Mutating a nanobody against a plant MADS-box protein

The target is a MADS-box domain-containing protein from a flowering plant (Magnoliopsida), possibly just one domain of it, and the binder is a 124-residue nanobody.

Target sequence: MGRGRIEIKRIENTTSRQVTFCKRRNGLLKKAYELSVLCDAEVALIVFSSRGRLYEYSNNSSTRLRSCR

Starting nanobody: DVQLVESGGGLVQPGGSLRLSCAASGRTSILHAMGWFRQAPGKEREFIGAIELSGGSTYYAVSEKGRFTISRDNSKNTLYLQMNSLRPEDTAVYYCAATVFSGEVTLEDLYIYWGQGTLVTVSS

The target's site has a helical part (Arg25, Asn26, Leu29, Lys30, Tyr33) and a strand (Arg53, Leu54, Tyr55, Glu56, Tyr57). Numbering is sequential along each chain, and residues 100 to 113 belong to the nanobody's CDR3 loop. All structures and outcomes here are computed predictions, not measurements. Each step mutates the working design, the best so far, and is compared with it.

Q: The nanobody's Val100 and Phe101 both rest on the target's Tyr33 and Tyr57, and Phe101 also reaches Leu29 and Lys30. What do V100T and F101E do?

A: They are expected to hurt, so the starting design stays. The variant has no reliable pose, probably because polar side chains suit this largely hydrophobic patch poorly.

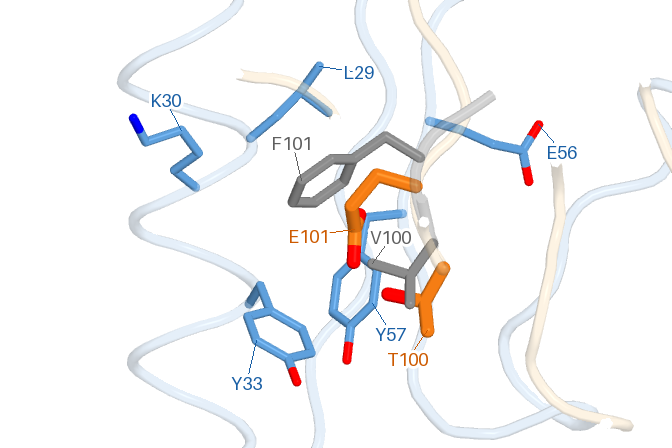
V100T and F101E laid onto the earlier pose near target Leu29, Tyr33 and Tyr57, with old side chains gray, new ones orange and target residues blue. Only one of the repeated predictions is pictured each time, with dashes for its possible hydrogen bonds; a bond that most other predictions lack is treated as absent in the text.

Q: Ser102 hydrogen bonds to the backbone of target Glu56, while Leu110 sits against Asn26, Leu29 and Lys30. How do S102Y and L110N fare?

A: This pair is expected to hurt. The model cannot place the nanobody with confidence, and losing leucine's nonpolar bulk is one possible cause.

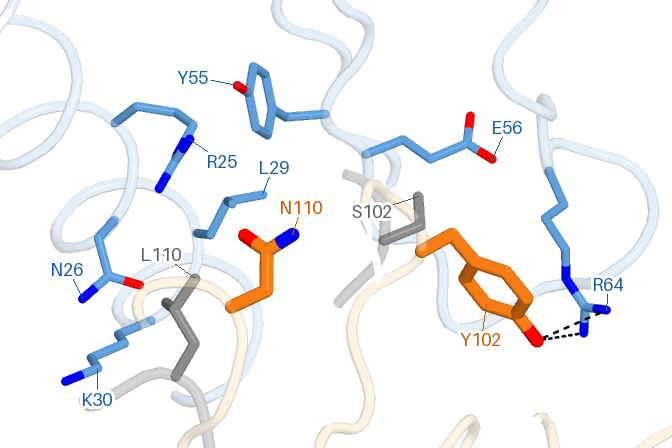
S102Y and L110N with target Asn26, Leu29, Lys30 and Glu56.

Q: What about V100N and S102E, which change the valine on the target's two tyrosines and the serine bonded to Glu56?

A: Together they are expected to hurt. No dependable pose emerges. Asparagine may be too polar for the rings, and glutamate may repel Glu56.

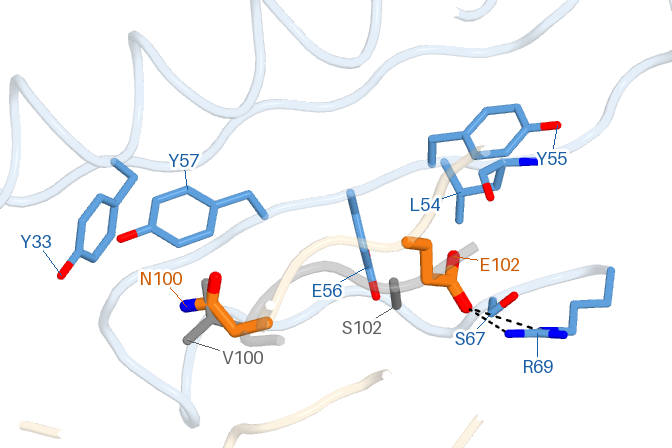
V100N and S102E near target Tyr33, Glu56 and Tyr57.

Q: Phe101 and Leu110 share the target's Leu29 and Lys30. What follows from F101W with L110Q?

A: The combination is expected to hurt, and its placement is uncertain. Tryptophan could be too large or glutamine too polar, but this step cannot separate the two.

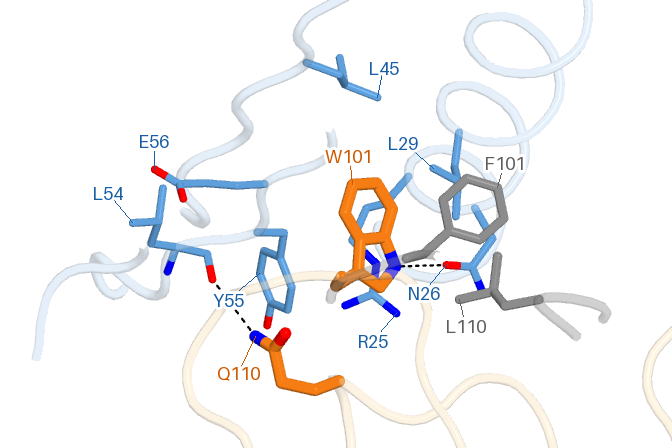
F101W and L110Q near target Asn26, Leu29 and Leu54.

Q: Ser102 pairs backbone to backbone with target Glu56. What does S102R do alone?

A: It is expected to help, and it joins the working design. Arg102 keeps the backbone bond, lies against Glu56 and forms a salt bridge with it, so complementary charge is a likely reason. Elsewhere, Glu104 gains contacts with target Arg53 and Tyr55, and Asp109 bonds to Asn26, while Gly103 loses its bond to Arg53 and Ile112 eases off Tyr33.

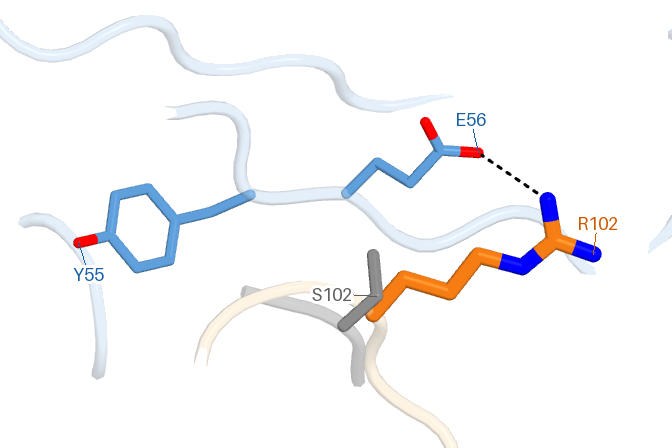
S102R beside target Tyr55 and Glu56.

Q: Glu104 now has a salt bridge to target Arg53 and a hydrogen bond to Tyr55, while Leu107 grazes Arg25 and Tyr55. What comes of E104D and L107I?

A: The pair is expected to help, and both are carried forward. Asp104 only brushes Arg53 and Tyr55, and Ile107 makes slight contact with Arg25, Asn26 and Tyr55. These contacts do not explain the gain.

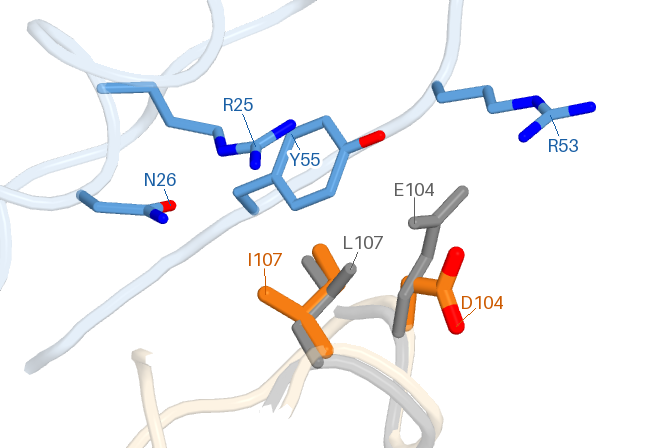
E104D and L107I with target Arg25, Asn26, Arg53 and Tyr55.

Q: Ile107 sits lightly by target Arg25, Asn26 and Tyr55, as Ile112 does by Lys30 and Tyr33. How do I107D and I112L compare?

A: They are expected to hurt badly. There is no trustworthy pose to inspect, though putting a charge at 107 is the more drastic chemical change.

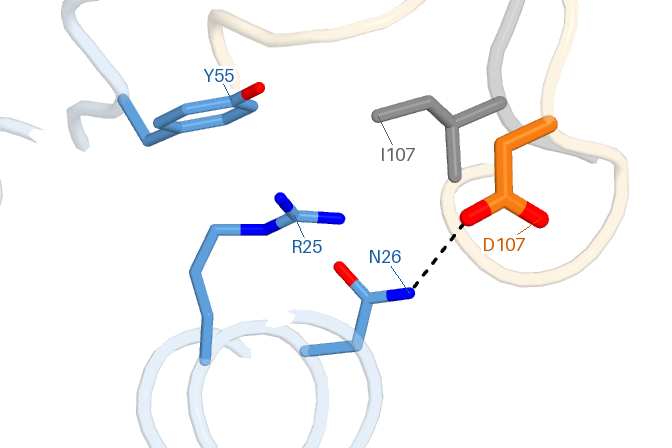
I107D near target Arg25, Asn26 and Tyr55.

Q: The nanobody's Ile30, in CDR1, skims target Tyr33, and Ile107 skims Arg25, Asn26 and Tyr55. What happens with I30E and I107E?

A: This step is expected to hurt. Glu30 hydrogen bonds to Tyr33, Glu107 bonds to Arg25 and Tyr55, and Asp104 gains a salt bridge to Arg53. However, Asp109 loses its bonds to target Lys30, and Leu110 comes off Asn26. The new polar contacts may not repay what is lost along the helix.

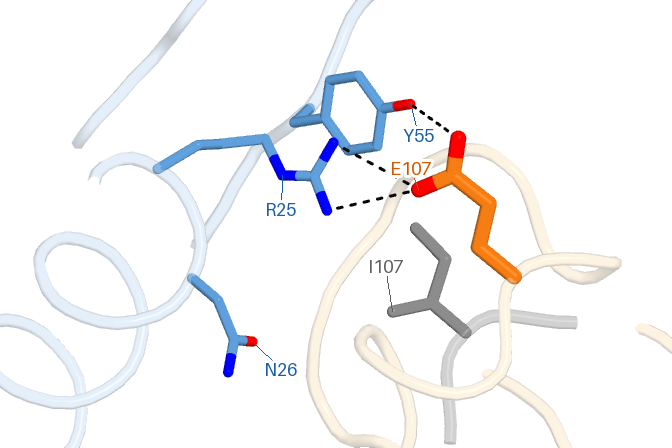
I107E with target Arg25, Asn26 and Tyr55.

Q: Val100 leans on target Tyr33 and Tyr57, and Gly103 just reaches Leu54 and Tyr55. What is the effect of V100M and G103I?

A: They are expected to hurt a great deal, leaving no convincing pose. Both add bulk, and glycine may permit a loop shape that isoleucine cannot adopt.

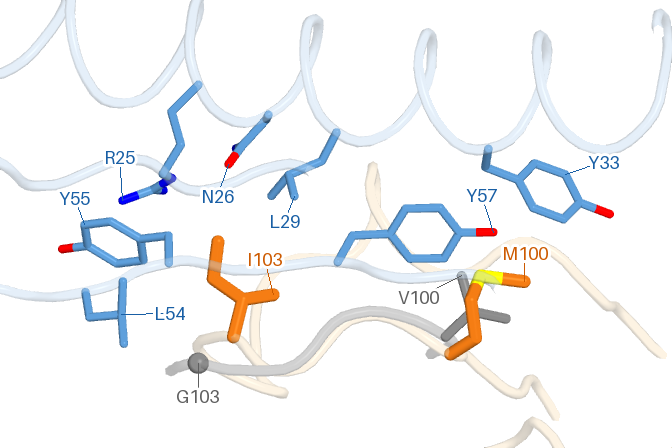
V100M and G103I among target Tyr33, Leu54, Tyr55 and Tyr57.

Q: Ile112 has only glancing contact with target Lys30 and Tyr33. What does I112L do by itself?

A: It is expected to make little difference and is not kept. Leu112 settles against Tyr33 without a clear benefit. This points to I107D as the likely problem when the two are paired.

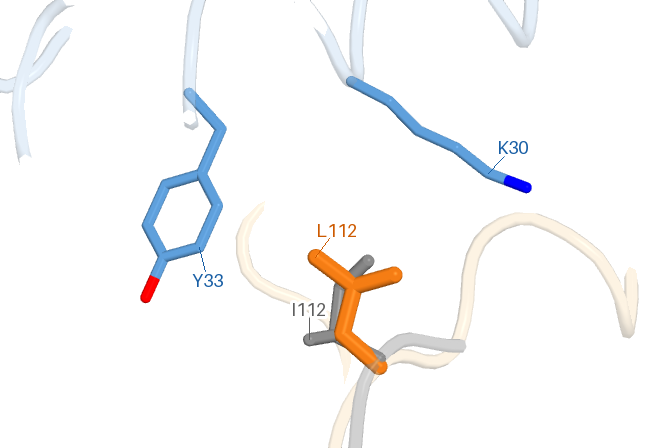
I112L beside target Lys30 and Tyr33.

Q: Ile107 lies loosely near target Arg25, Asn26 and Tyr55, and Leu110 presses on Asn26 and Leu29. What about I107S with L110I?

A: Together they are expected to hurt severely. The binding geometry is unresolved, and either lost bulk at 107 or altered branching at 110 could be responsible.

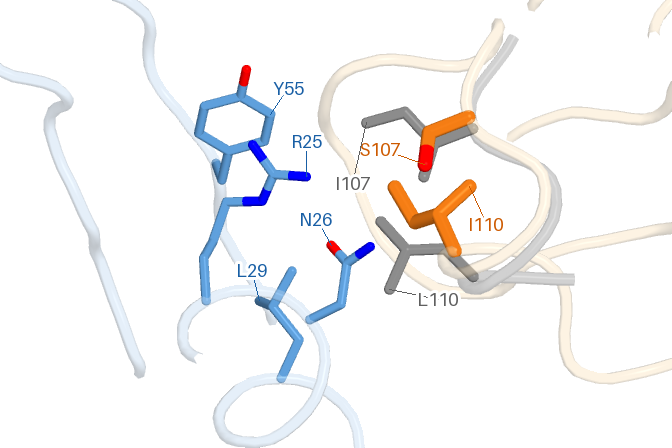
I107S and L110I near target Arg25, Asn26, Leu29 and Tyr55.

Q: Thr106 has no lasting target contact, and Ile112 grazes Lys30 and Tyr33. How does T106D fare with I112L?

A: The combination is expected to help, and both enter the working design. Leu112 rests on Lys30 and Tyr33, while Asp104 gains a salt bridge to Arg53 and a hydrogen bond to Tyr55. Since I112L alone changes little, T106D seems to matter, at least in this pairing. Asp106 makes no steady contact, so it may act through loop shape or attraction to a positively charged site.

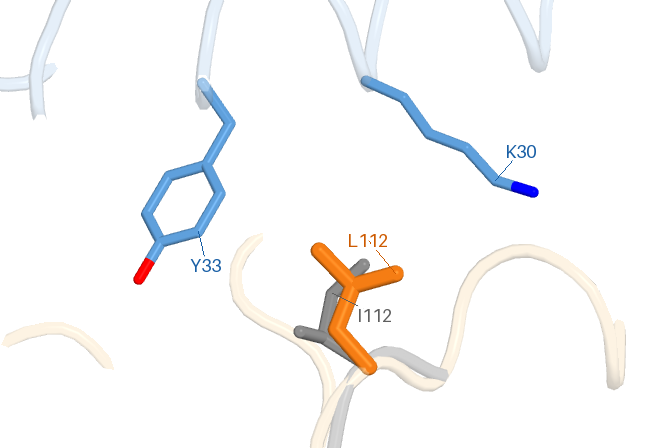
I112L with target Lys30 and Tyr33.

Q: Leu110 lies against target Asn26 and Leu29. What does L110I do alone?

A: It is expected to hurt badly, and the nanobody can no longer be placed reliably. Isoleucine matches leucine's size but branches nearer the backbone, which suggests that shape matters here as well as hydrophobicity.

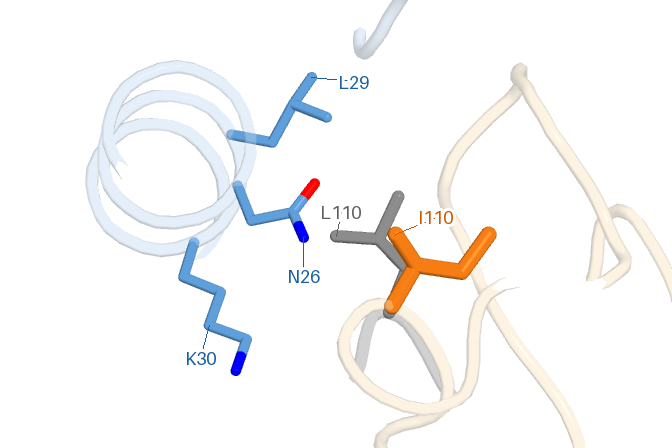
L110I near target Asn26, Leu29 and Lys30.

Q: Asp109 bonds to target Asn26 and Lys30, and Tyr113 both touches and hydrogen bonds to Tyr33. What follows from D109T and Y113I?

A: These mutations are expected to hurt substantially. Thr109 keeps only the Asn26 bond, and Ile113 has no steady contact. The nanobody's Ile30 also leaves Tyr33, and Phe101 leaves target Lys30. A looser hold on the helix is the probable cause.

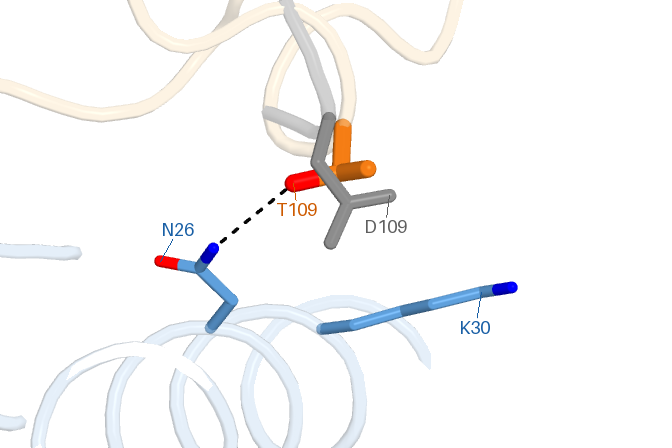
D109T beside target Asn26 and Lys30.

Q: Asp109 forms a salt bridge with target Lys30, and Leu110 covers Asn26 and Leu29. How do D109S and L110T turn out?

A: They are expected to hurt greatly. No clear pose remains, plausibly because a charge and a hydrophobic contact go at once.

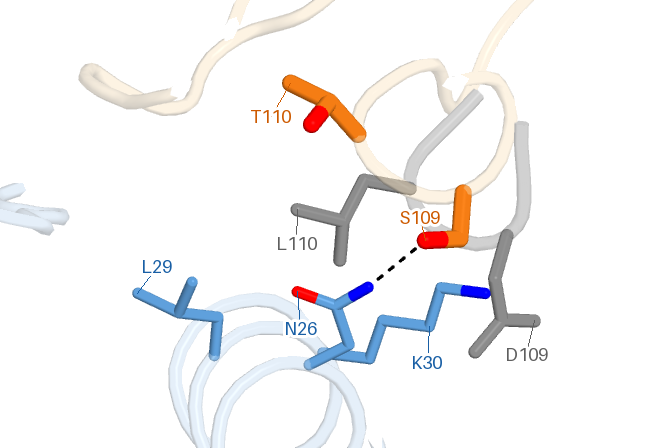
D109S and L110T with target Asn26, Leu29 and Lys30.

Q: Phe101 spans target Leu29, Lys30, Tyr33 and Tyr57, while Asp104 engages Arg53 and Tyr55. What do F101V and D104E bring?

A: The pair is expected to hurt considerably. Val101 reaches only Leu29. Glu104 retains the Arg53 salt bridge but not the Tyr55 hydrogen bond, and Asp109 loses its Asn26 bond and Lys30 salt bridge. The missing ring looks like the larger loss.

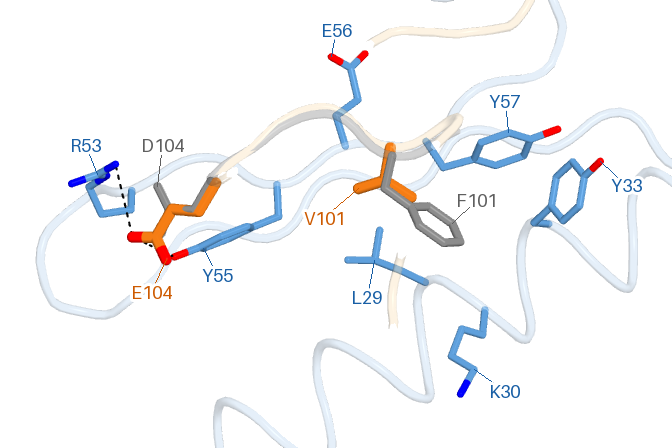
F101V and D104E among target Leu29, Tyr33, Arg53, Tyr55 and Tyr57.

Q: Asp104 and Asp109 pair with target Arg53 and Lys30, respectively. What happens with D104F and D109H?

A: This step is expected to hurt severely. The model settles on no pose, perhaps because larger side chains replace two acids facing basic residues.

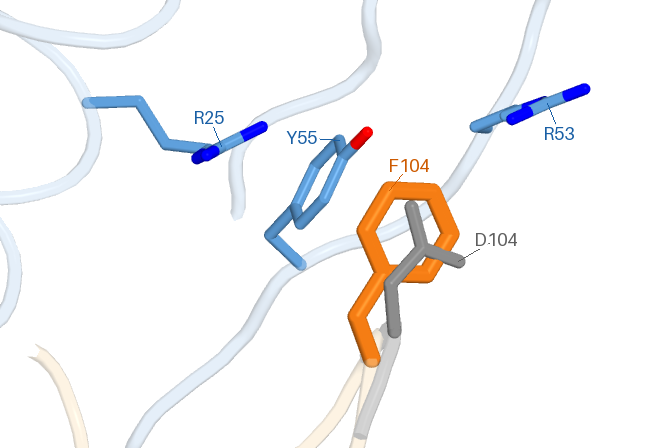
D104F near target Arg25, Arg53 and Tyr55.

Q: With Phe101 set against target Leu29, Lys30, Tyr33 and Tyr57, what does F101V do alone?

A: It is expected to hurt badly. Valine again meets only Leu29, and Asp109 loses its salt bridge to Lys30. A small hydrophobic group apparently cannot span this patch.

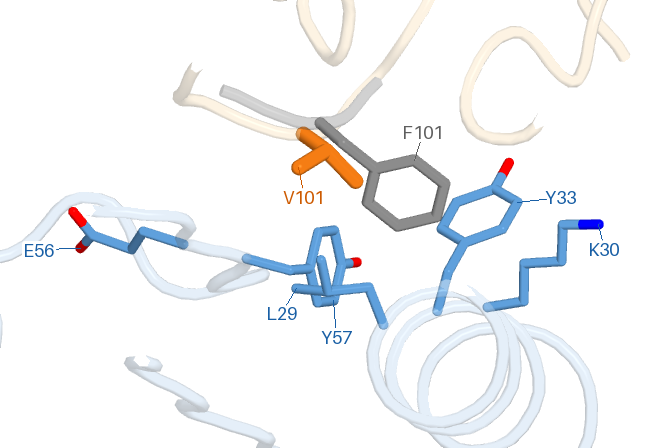
F101V with target Leu29, Lys30, Tyr33 and Tyr57.

Q: Phe101 occupies that same patch, and Arg102 lies along target Glu56. How do F101Y and R102I fare?

A: They are expected to hurt, so the working design stands. Tyr101 hydrogen bonds to the Leu29 backbone and keeps most of the ring's contacts, but both it and Leu112 lose their packing against Lys30. Ile102 preserves the Glu56 contacts. The added hydroxyl or the missing positive charge could be the cost.

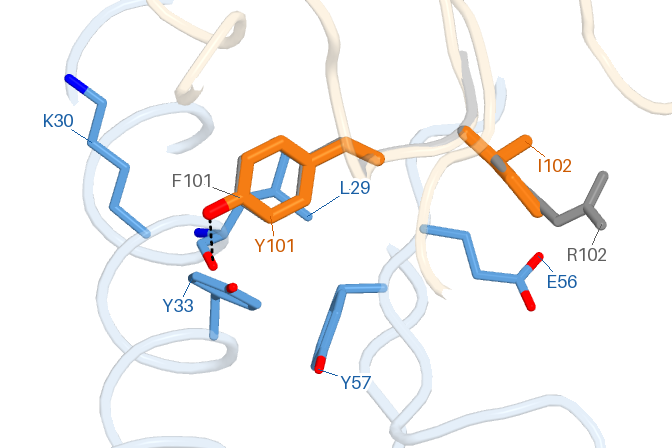
F101Y and R102I near target Leu29, Lys30, Tyr33, Glu56 and Tyr57.

The best design overall carries S102R, E104D, T106D, L107I and I112L. It is predicted to bind far better than the start, with moderate confidence in the modelled interface.

Final nanobody: DVQLVESGGGLVQPGGSLRLSCAASGRTSILHAMGWFRQAPGKEREFIGAIELSGGSTYYAVSEKGRFTISRDNSKNTLYLQMNSLRPEDTAVYYCAATVFRGDVDIEDLYLYWGQGTLVTVSS

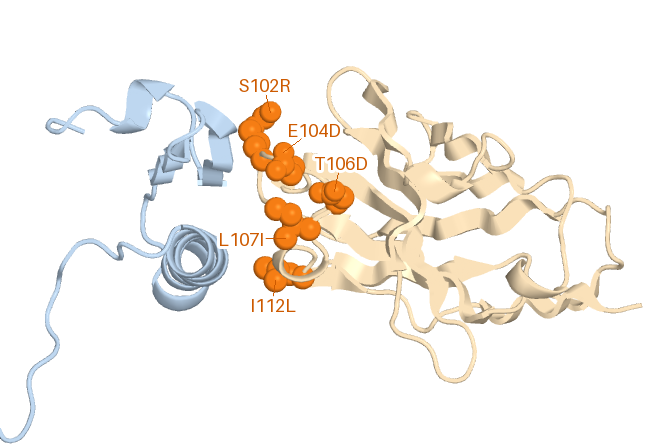
The final complex, with the target pale blue, the nanobody pale orange and side chains that differ from the start as orange spheres.

The predictions favor a CDR3 that fits hydrophobic side chains closely against this target. The clearest cases are phenylalanine at 101, spanning target Leu29, Lys30, Tyr33 and Tyr57, and leucine at 110, on Asn26 and Leu29. A single mutation at either can be very costly. The nanobody's Ile30, Val100, Leu112 and Tyr113 complete the cover around Tyr33, and Ile107 rests on Tyr55.

Around that core, they favor matched charges: arginine at 102, backbone-paired with target Glu56, and aspartates at 104 and 109 facing Arg53 and Lys30. Aspartate at 106 seems to contribute indirectly. They disfavor valine at 101 and isoleucine at 110. On the less direct evidence of paired mutations, they also argue against polar replacements at 100, 101, 107 and 110, bulk at 103, and removing the acids at 104 and 109.